Student: Which surface of the target does this binder cover?

Tutor: The target is an SCP2 domain-containing protein from Actinomycetes. The 64-residue minibinder lays two helices across a mostly helical patch of methionines and leucines, bordered by positively charged side chains. All structures and binding effects here are computed, not measured.

Student: The target sequence is: MTPAVLRDLVNADEALVRRGRLVRGTVRIDVGGERWYLTIEQGRIAEAGTEVPGGAQTRLSLSAGQEEWDAFWEAEPRPGHHDLMALLRRRVLTVEGDTHLFMSHLRYIKDVLEKPRSVATRRIPS

The starting binder, our first reference, is: MSEQERIVNEYVEHFATLHHILGLSEEELMRFLAVEAVAEADSKEEAVELFEETFEKLQKKLNQ

The predicted pose of the binder on its target:
């Protein structure tokens, strides 16, 4: 999974883009030691990469270890790993910056971050 | 469970969690929920319905 693939997945979902129409600014996602910068313009991801965007300040950052993101991005995540609120409750997700942006657009942010599941390899059912 | 009921329950869980973790007041939760409802809905009528149903369930949950 890369920031560019995440951008393409999000931007292809017109309903998701519409739902995020009040969201603008750069959001940083810390995936273990790697930083993803998503520049959002009215719900669309205009830029996505690992380099700090020129001239834009990060409004919000969401940080978790690689193992937590790996579990969250499984096609069918286990209970406690499938919901950003569960990650917050377990204190394995840190949210910093404009927390009002996060709290006002929880479902948009959640659905953006869940997009990698749509291309994840399914587990064999037991 | 209908799609709307699923969305409502998700918001109730999210905001109850934020109240518990961050101590947000009922007024603060109402403001954030209003923004979510407007963004989620396809019409004014849907936004009002989503807000009212979610806030009612949230209040019941927080009074437990």
């Amino acid at each position: 999974m890369t920031p560019a693939v995440l951008r393409d997945l999000v931007n292809a979902d017109e309903a998701l883009v519409r739902r995020g129409r009040l969201v603008r600014g750069t959001v940083r996602i810390d995936v273990g030691g790697e930083r993803w910068y998503l520049t959002i313009e009215q719900g669309r991801i205009a830029e996505a990469g690992t380099e700090v965007p020129g001239g834009a300040q990060t409004r919000l950052s969401l940080s978790a270890g690689q193992e937590e993101w790996d579990a969250f991005w499984e096609a069918e995540p286990r209970p406690g790993h499938h919901d950003l609120m569960a990650l917050l409750r377990r204190r394995v997700l840190t949210v910093e910056g404009d927390t009002h942006l996060f709290m006002s657009h929880l479902r948009y942010i959640k659905d953006v971050l869940e997009k990698p599941r749509s291309v994840a390899t399914r587990r064999i059912p037991s | 469970m209908s799609e709307q009921e699923r969305i409502v329950n998700e918001y109730v869980e999210h905001f109850a969690t934020l109240h518990h973790i961050l101590g947000l007041s009922e007024e603060e939760l109402m403001r954030f929920l209003a923004v979510e409802a407007v963004a989620e809905a396809d019409s004014k009528e849907e936004a009002v319905e989503l807000f009212e149903e979610t806030f009612e369930k949230l209040q019941k949950k927080l009074n437990q």

In helix 1, binder Phe15 rests against target Leu106. What does mutating Phe15 to Tyr do to binding?

Tutor: Predicted binding strengthens, and this variant becomes the reference. The ring keeps its contact, and a new hydrogen bond to the backbone of target Met103 probably explains the gain.

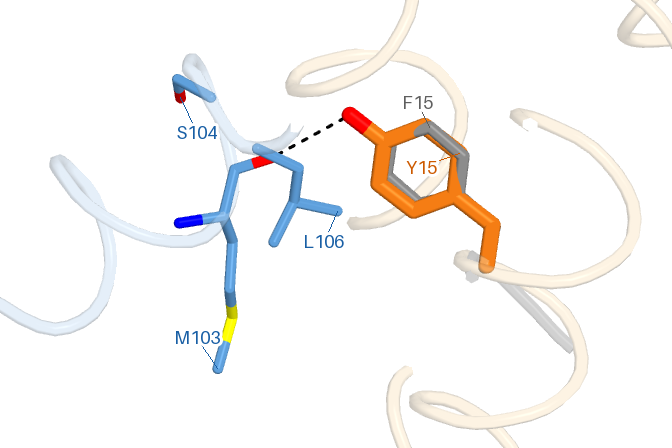
Phe15 to Tyr, with the old side chain gray, the new one orange, and target Met103, Ser104 and Leu106 blue. The close-ups each come from a single predicted structure, whose polar contacts are dashed; the text follows the consensus of the predictions, so the two can differ.

Student: Binder Glu10 pairs with target Arg107 and Lys110, Leu18 touches target Met85 and Leu106, and Val35 meets target Ser104. Should I expect Glu10 to Arg, Leu18 to Met and Val35 to Thr to leave binding intact?

Tutor: No, expect it to be much worse. No reliable bound arrangement emerges. Reversing a charge beside two positive residues is a plausible cause, though it isn't isolated.

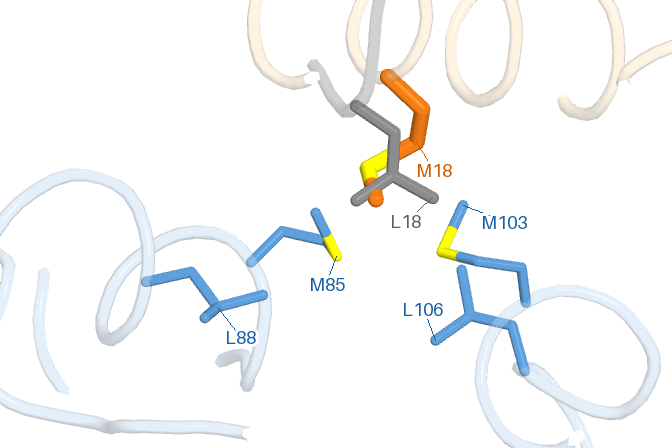
Leu18 to Met beside target Met85, Leu88, Met103 and Leu106.

Student: Binder Thr17 hydrogen-bonds to target Arg89 and, like Leu18, touches target Met85. Phe32 lies against target His100, Met103 and Ser104. Could Thr17 to Trp, Leu18 to Phe and Phe32 to His cost some grip?

Tutor: Yes, the modelled grip loosens. His32 hydrogen-bonds to target His100 and Ser104, but binder Tyr15 and Ile21 lose packing, perhaps because the bulkier rings shift helix 1.

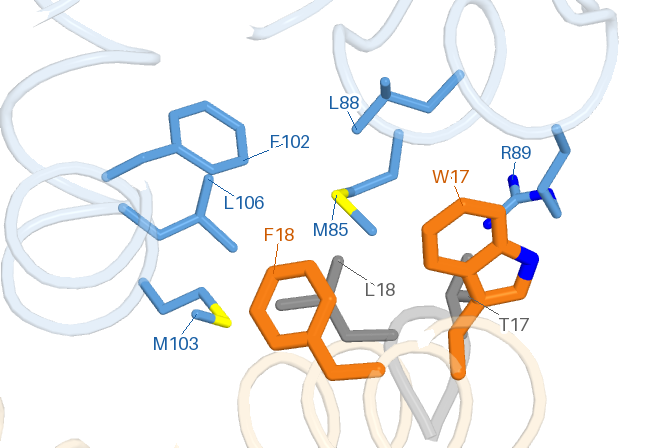
Leu18 to Phe and Thr17 to Trp near target Met85, Arg89 and Leu106.

Student: In helix 2, binder Glu36 hydrogen-bonds to the backbone of target Leu106 and Arg107. Glu36 to Gln: good idea or bad?

Tutor: Bad here; predicted binding drops. The bonds move to the backbone of target His105 and Leu106. A neutral amide may suit these backbone groups less well in this setting.

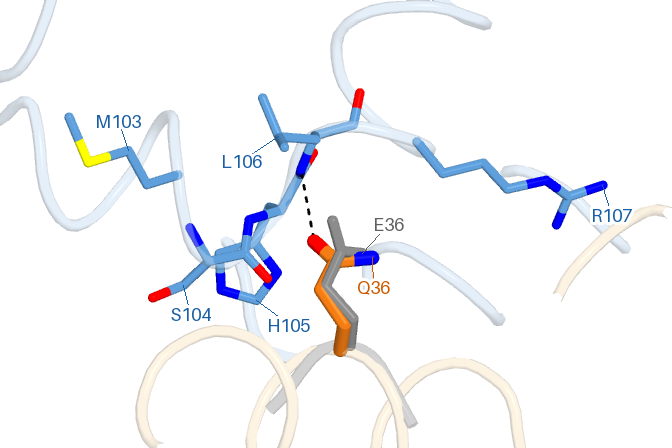
Glu36 to Gln beside target His105, Leu106 and Arg107.

Student: Does changing that same Glu36 to Leu compromise binding relative to the reference?

Tutor: Yes, severely, in the prediction, which gives no dependable complex. Leucine's side chain cannot hydrogen-bond, so an anchor is probably lost.

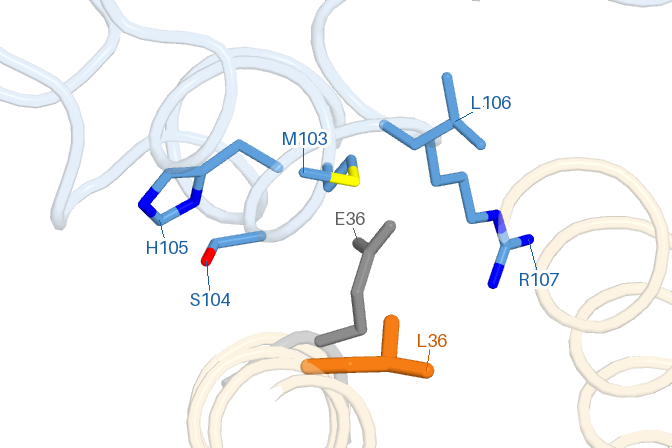
Glu36 to Leu beside target His105, Leu106 and Arg107.

Student: Binder His20 has no stable partner, Ile21 touches target Leu88 and Arg89, and loop residue Asp42 pairs with target Arg18. My colleague thinks His20 to Glu, Ile21 to Leu and Asp42 to Gln weaken binding. Is that true?

Tutor: No, this variant is predicted to bind more strongly and becomes the reference. Glu20 forms a salt bridge with target Arg89, Leu21 preserves the packing, and Gln42 hydrogen-bonds to target Arg18. The new bridge may help, but the credit cannot be divided.

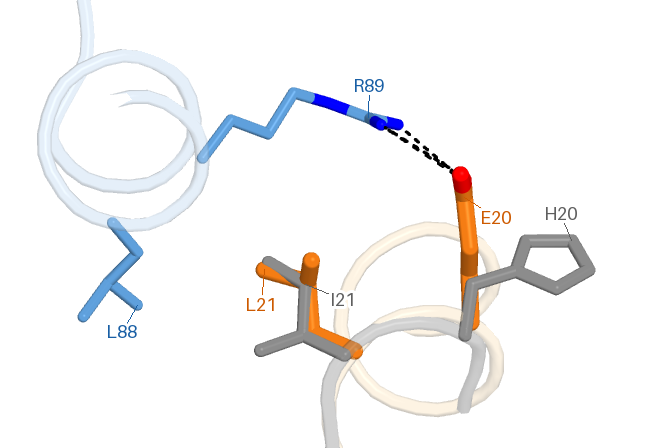
Ile21 to Leu and His20 to Glu beside target Leu88 and Arg89.

Student: What follows from changing Gln42 to Arg, given its hydrogen bond to target Arg18?

Tutor: Computed binding is about unchanged, so Gln42 stays. Arg42 lies against target Arg18, where contact may offset the repulsion between like charges.

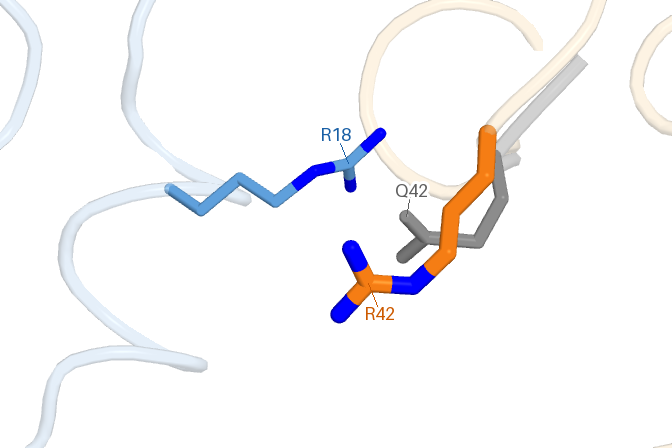
Gln42 to Arg beside target Arg18.

Student: Binder Tyr15 bonds to target Met103, Leu21 touches target Leu88 and Arg89, and Gln42 bonds to target Arg18. Should I expect Tyr15 to Glu, Leu21 to His and Gln42 to Thr to change binding?

Tutor: Yes, the prediction is far worse. Glu15 finds no lasting partner, His21 loses target Leu88, and Thr42 only grazes target Arg18. Reduced hydrophobic packing probably contributes.

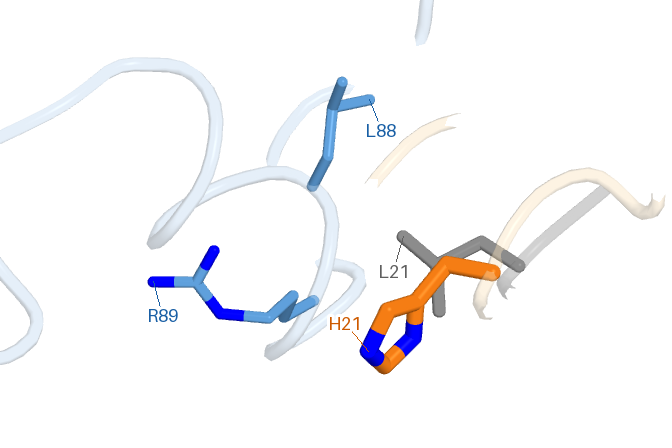
Leu21 to His beside target Leu88 and Arg89.

Student: Binder Leu18 sits among target Met85, Met103 and Leu106. Could Leu18 to Phe alone cost some grip?

Tutor: Yes, the predicted grip loosens. The ring also reaches target Phe102, but binder Tyr15 loses contact with target Leu106, which may reflect crowding among these neighbours.

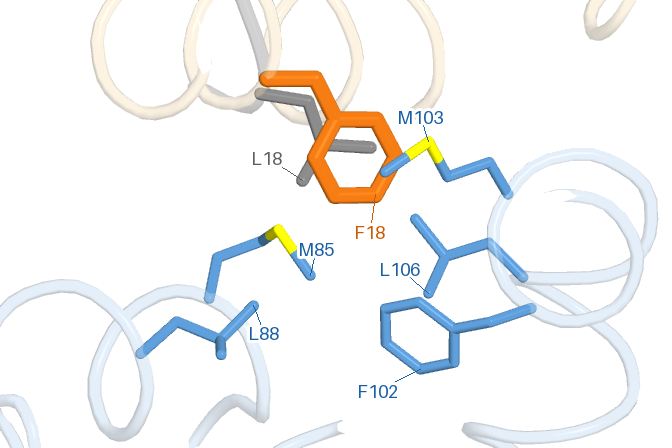
Leu18 to Phe among target Met85, Phe102, Met103 and Leu106.

Student: Binder His14 touches target Met85 and Lys110, while Leu18 and Glu36 retain their hydrophobic and backbone partners. His14 to Asp, Leu18 to Phe and Glu36 to Gln together: good idea or bad?

Tutor: Good; predicted affinity rises, making this the reference. Asp14 forms a salt bridge with target Lys110 and touches target Leu106, despite the nearby negative charge of target Asp83. Phe18 reaches target Phe102, and Gln36 keeps the original backbone partners. Those two mutations each hurt alone, so Asp14 may compensate, or the three may fit better jointly.

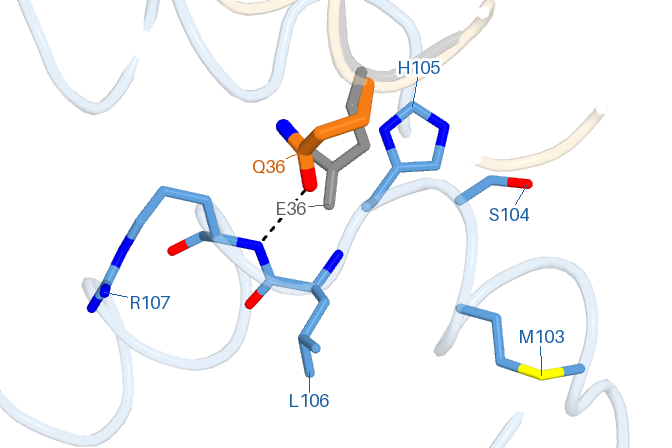
Glu36 to Gln near target Ser104, Leu106 and Arg107.

Student: Binder Phe32 covers target His100, Met103 and Ser104. Does Phe32 to Trp compromise binding?

Tutor: Yes, modelled binding falls sharply. Tryptophan touches the same residues, so the contacts don't explain the loss.

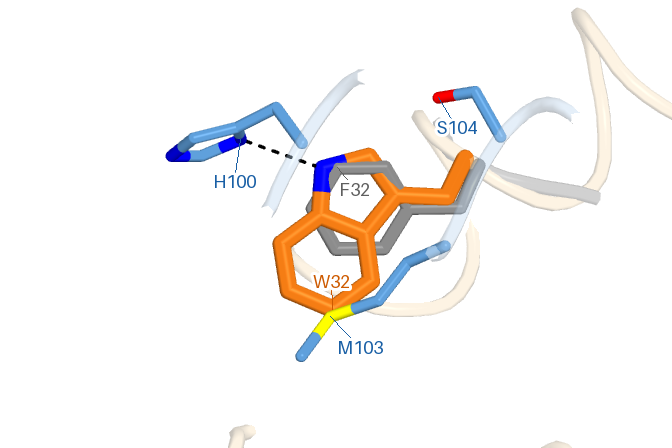
Phe32 to Trp against target His100, Met103 and Ser104.

Student: The backbone of binder Ala39 hydrogen-bonds to target Arg21. Does Ala39 to Gly weaken binding, as my colleague suspects?

Tutor: No, predicted binding is comparable, and Ala39 stays. The bond survives, presumably because it needs no binder side chain.

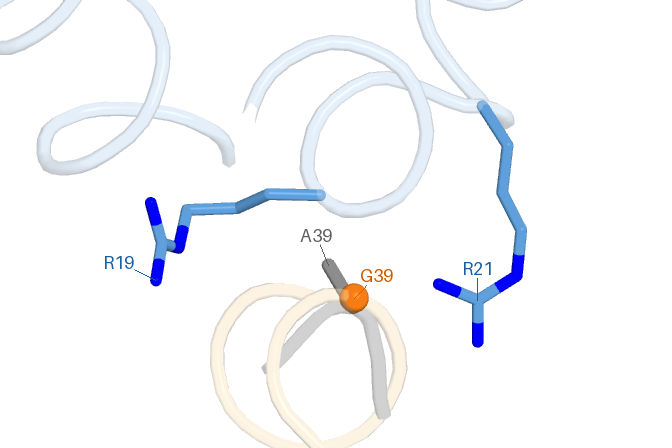
Ala39 to Gly near target Arg19 and Arg21.

Student: Binder Thr17 contacts target Met85 and Arg89, Ala39 bonds to target Arg21, and Gln42 now just brushes target Arg18. What consequence do Thr17 to Lys, Ala39 to Tyr and Gln42 to Tyr have?

Tutor: Predicted binding becomes much weaker, with no convincing placement of the binder. Lys17 might repel target Arg89, or Tyr39 might not fit; neither is isolated.

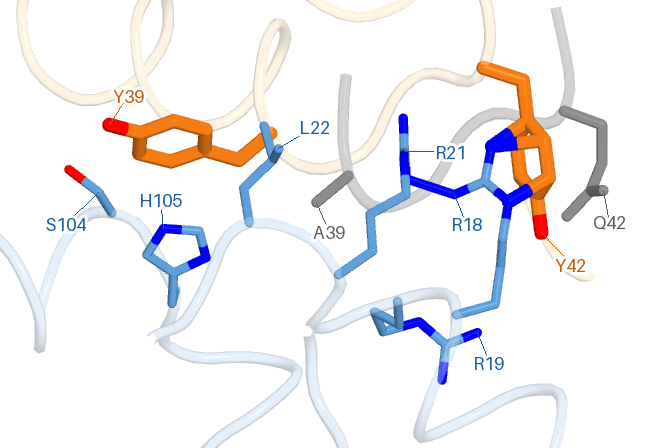
Ala39 to Tyr and Gln42 to Tyr near target Arg18, Arg19 and Arg21.

Student: Back at the ring on target His100, Met103 and Ser104, should I expect Phe32 to Ile to leave binding intact?

Tutor: No, expect it to worsen. Ile32 loses target His100, suggesting that it lacks the ring's reach.

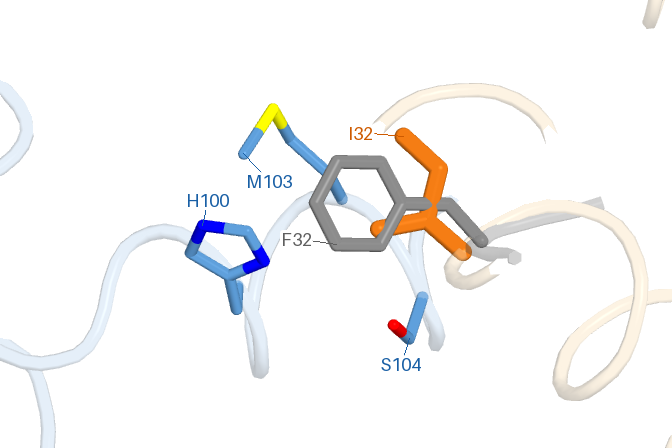
Phe32 to Ile near target His100, Met103 and Ser104.

Student: Could Ala39 to Thr, at the backbone link to target Arg21, cost some grip?

Tutor: Yes, the computed grip loosens greatly. Thr39 adds contacts with target Arg18 and Arg19, but binder Glu10 loses its bridge to target Lys110, and Gln36 its bond to target Leu106. The branched side chain may nudge the binder out of position.

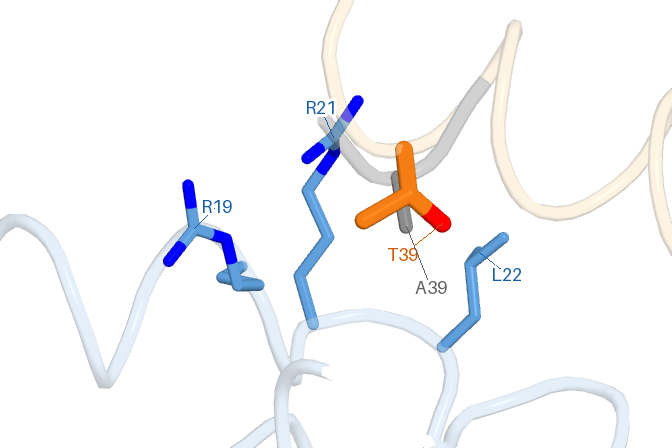
Ala39 to Thr near target Arg19, Arg21 and Leu22.

Student: Binder Glu13, in helix 1, makes no consistent target contact. Glu13 to Asp: good idea or bad?

Tutor: Neither; predicted binding holds steady, and Glu13 stays. Asp13 also lacks a regular partner, which is probably why shortening it matters little.

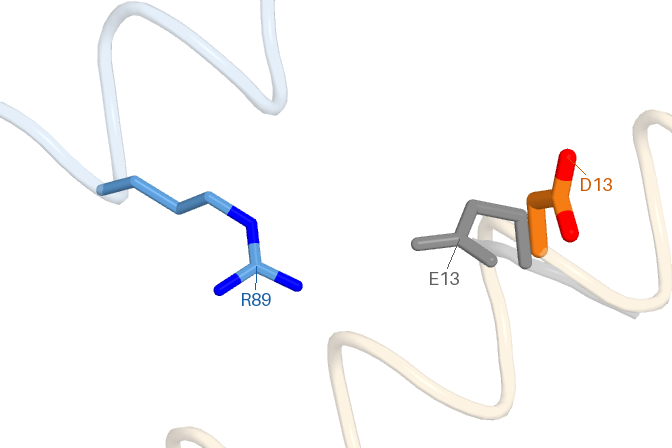
Glu13 to Asp, shown with target Arg89.

Student: Which design is best overall?

Tutor: The reference carrying Asp14, Tyr15, Phe18, Glu20, Leu21, Gln36 and Gln42, which is predicted to bind far better than the start. Its sequence is: MSEQERIVNEYVEDYATFHELLGLSEEELMRFLAVQAVAEAQSKEEAVELFEETFEKLQKKLNQ

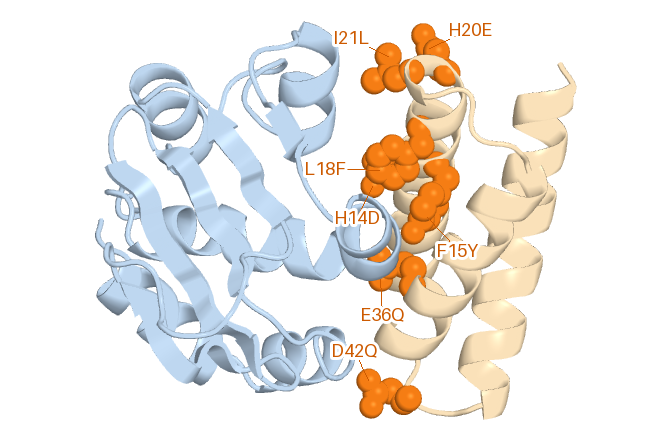
The final complex, with the target pale blue, the binder pale orange, and side chains that differ from the start as orange spheres.

Student: What does this target want from a binder?

Tutor: The predictions favor a hydrophobic centre with acidic edges. Binder Phe18, Leu21 and Phe32 cover the patch around target Met85, Leu88, Met103 and Leu106, while binder Tyr15 bonds to the target backbone. Binder Glu10, Asp14, Glu20 and Glu40 meet target Arg107, Lys110, Arg89 and Arg19, respectively. Only Tyr15 shows a gain on its own; Phe18 and Gln36 are favored only together with Asp14.

On helix 2, they favor phenylalanine at 32, a hydrogen-bonding side chain at 36, and alanine or glycine at 39. They argue against tryptophan or isoleucine at 32, leucine at 36 and larger residues at 39. Less certainly, since these come with other mutations, they disfavor positive charges at 10 or 17 and glutamate at 15.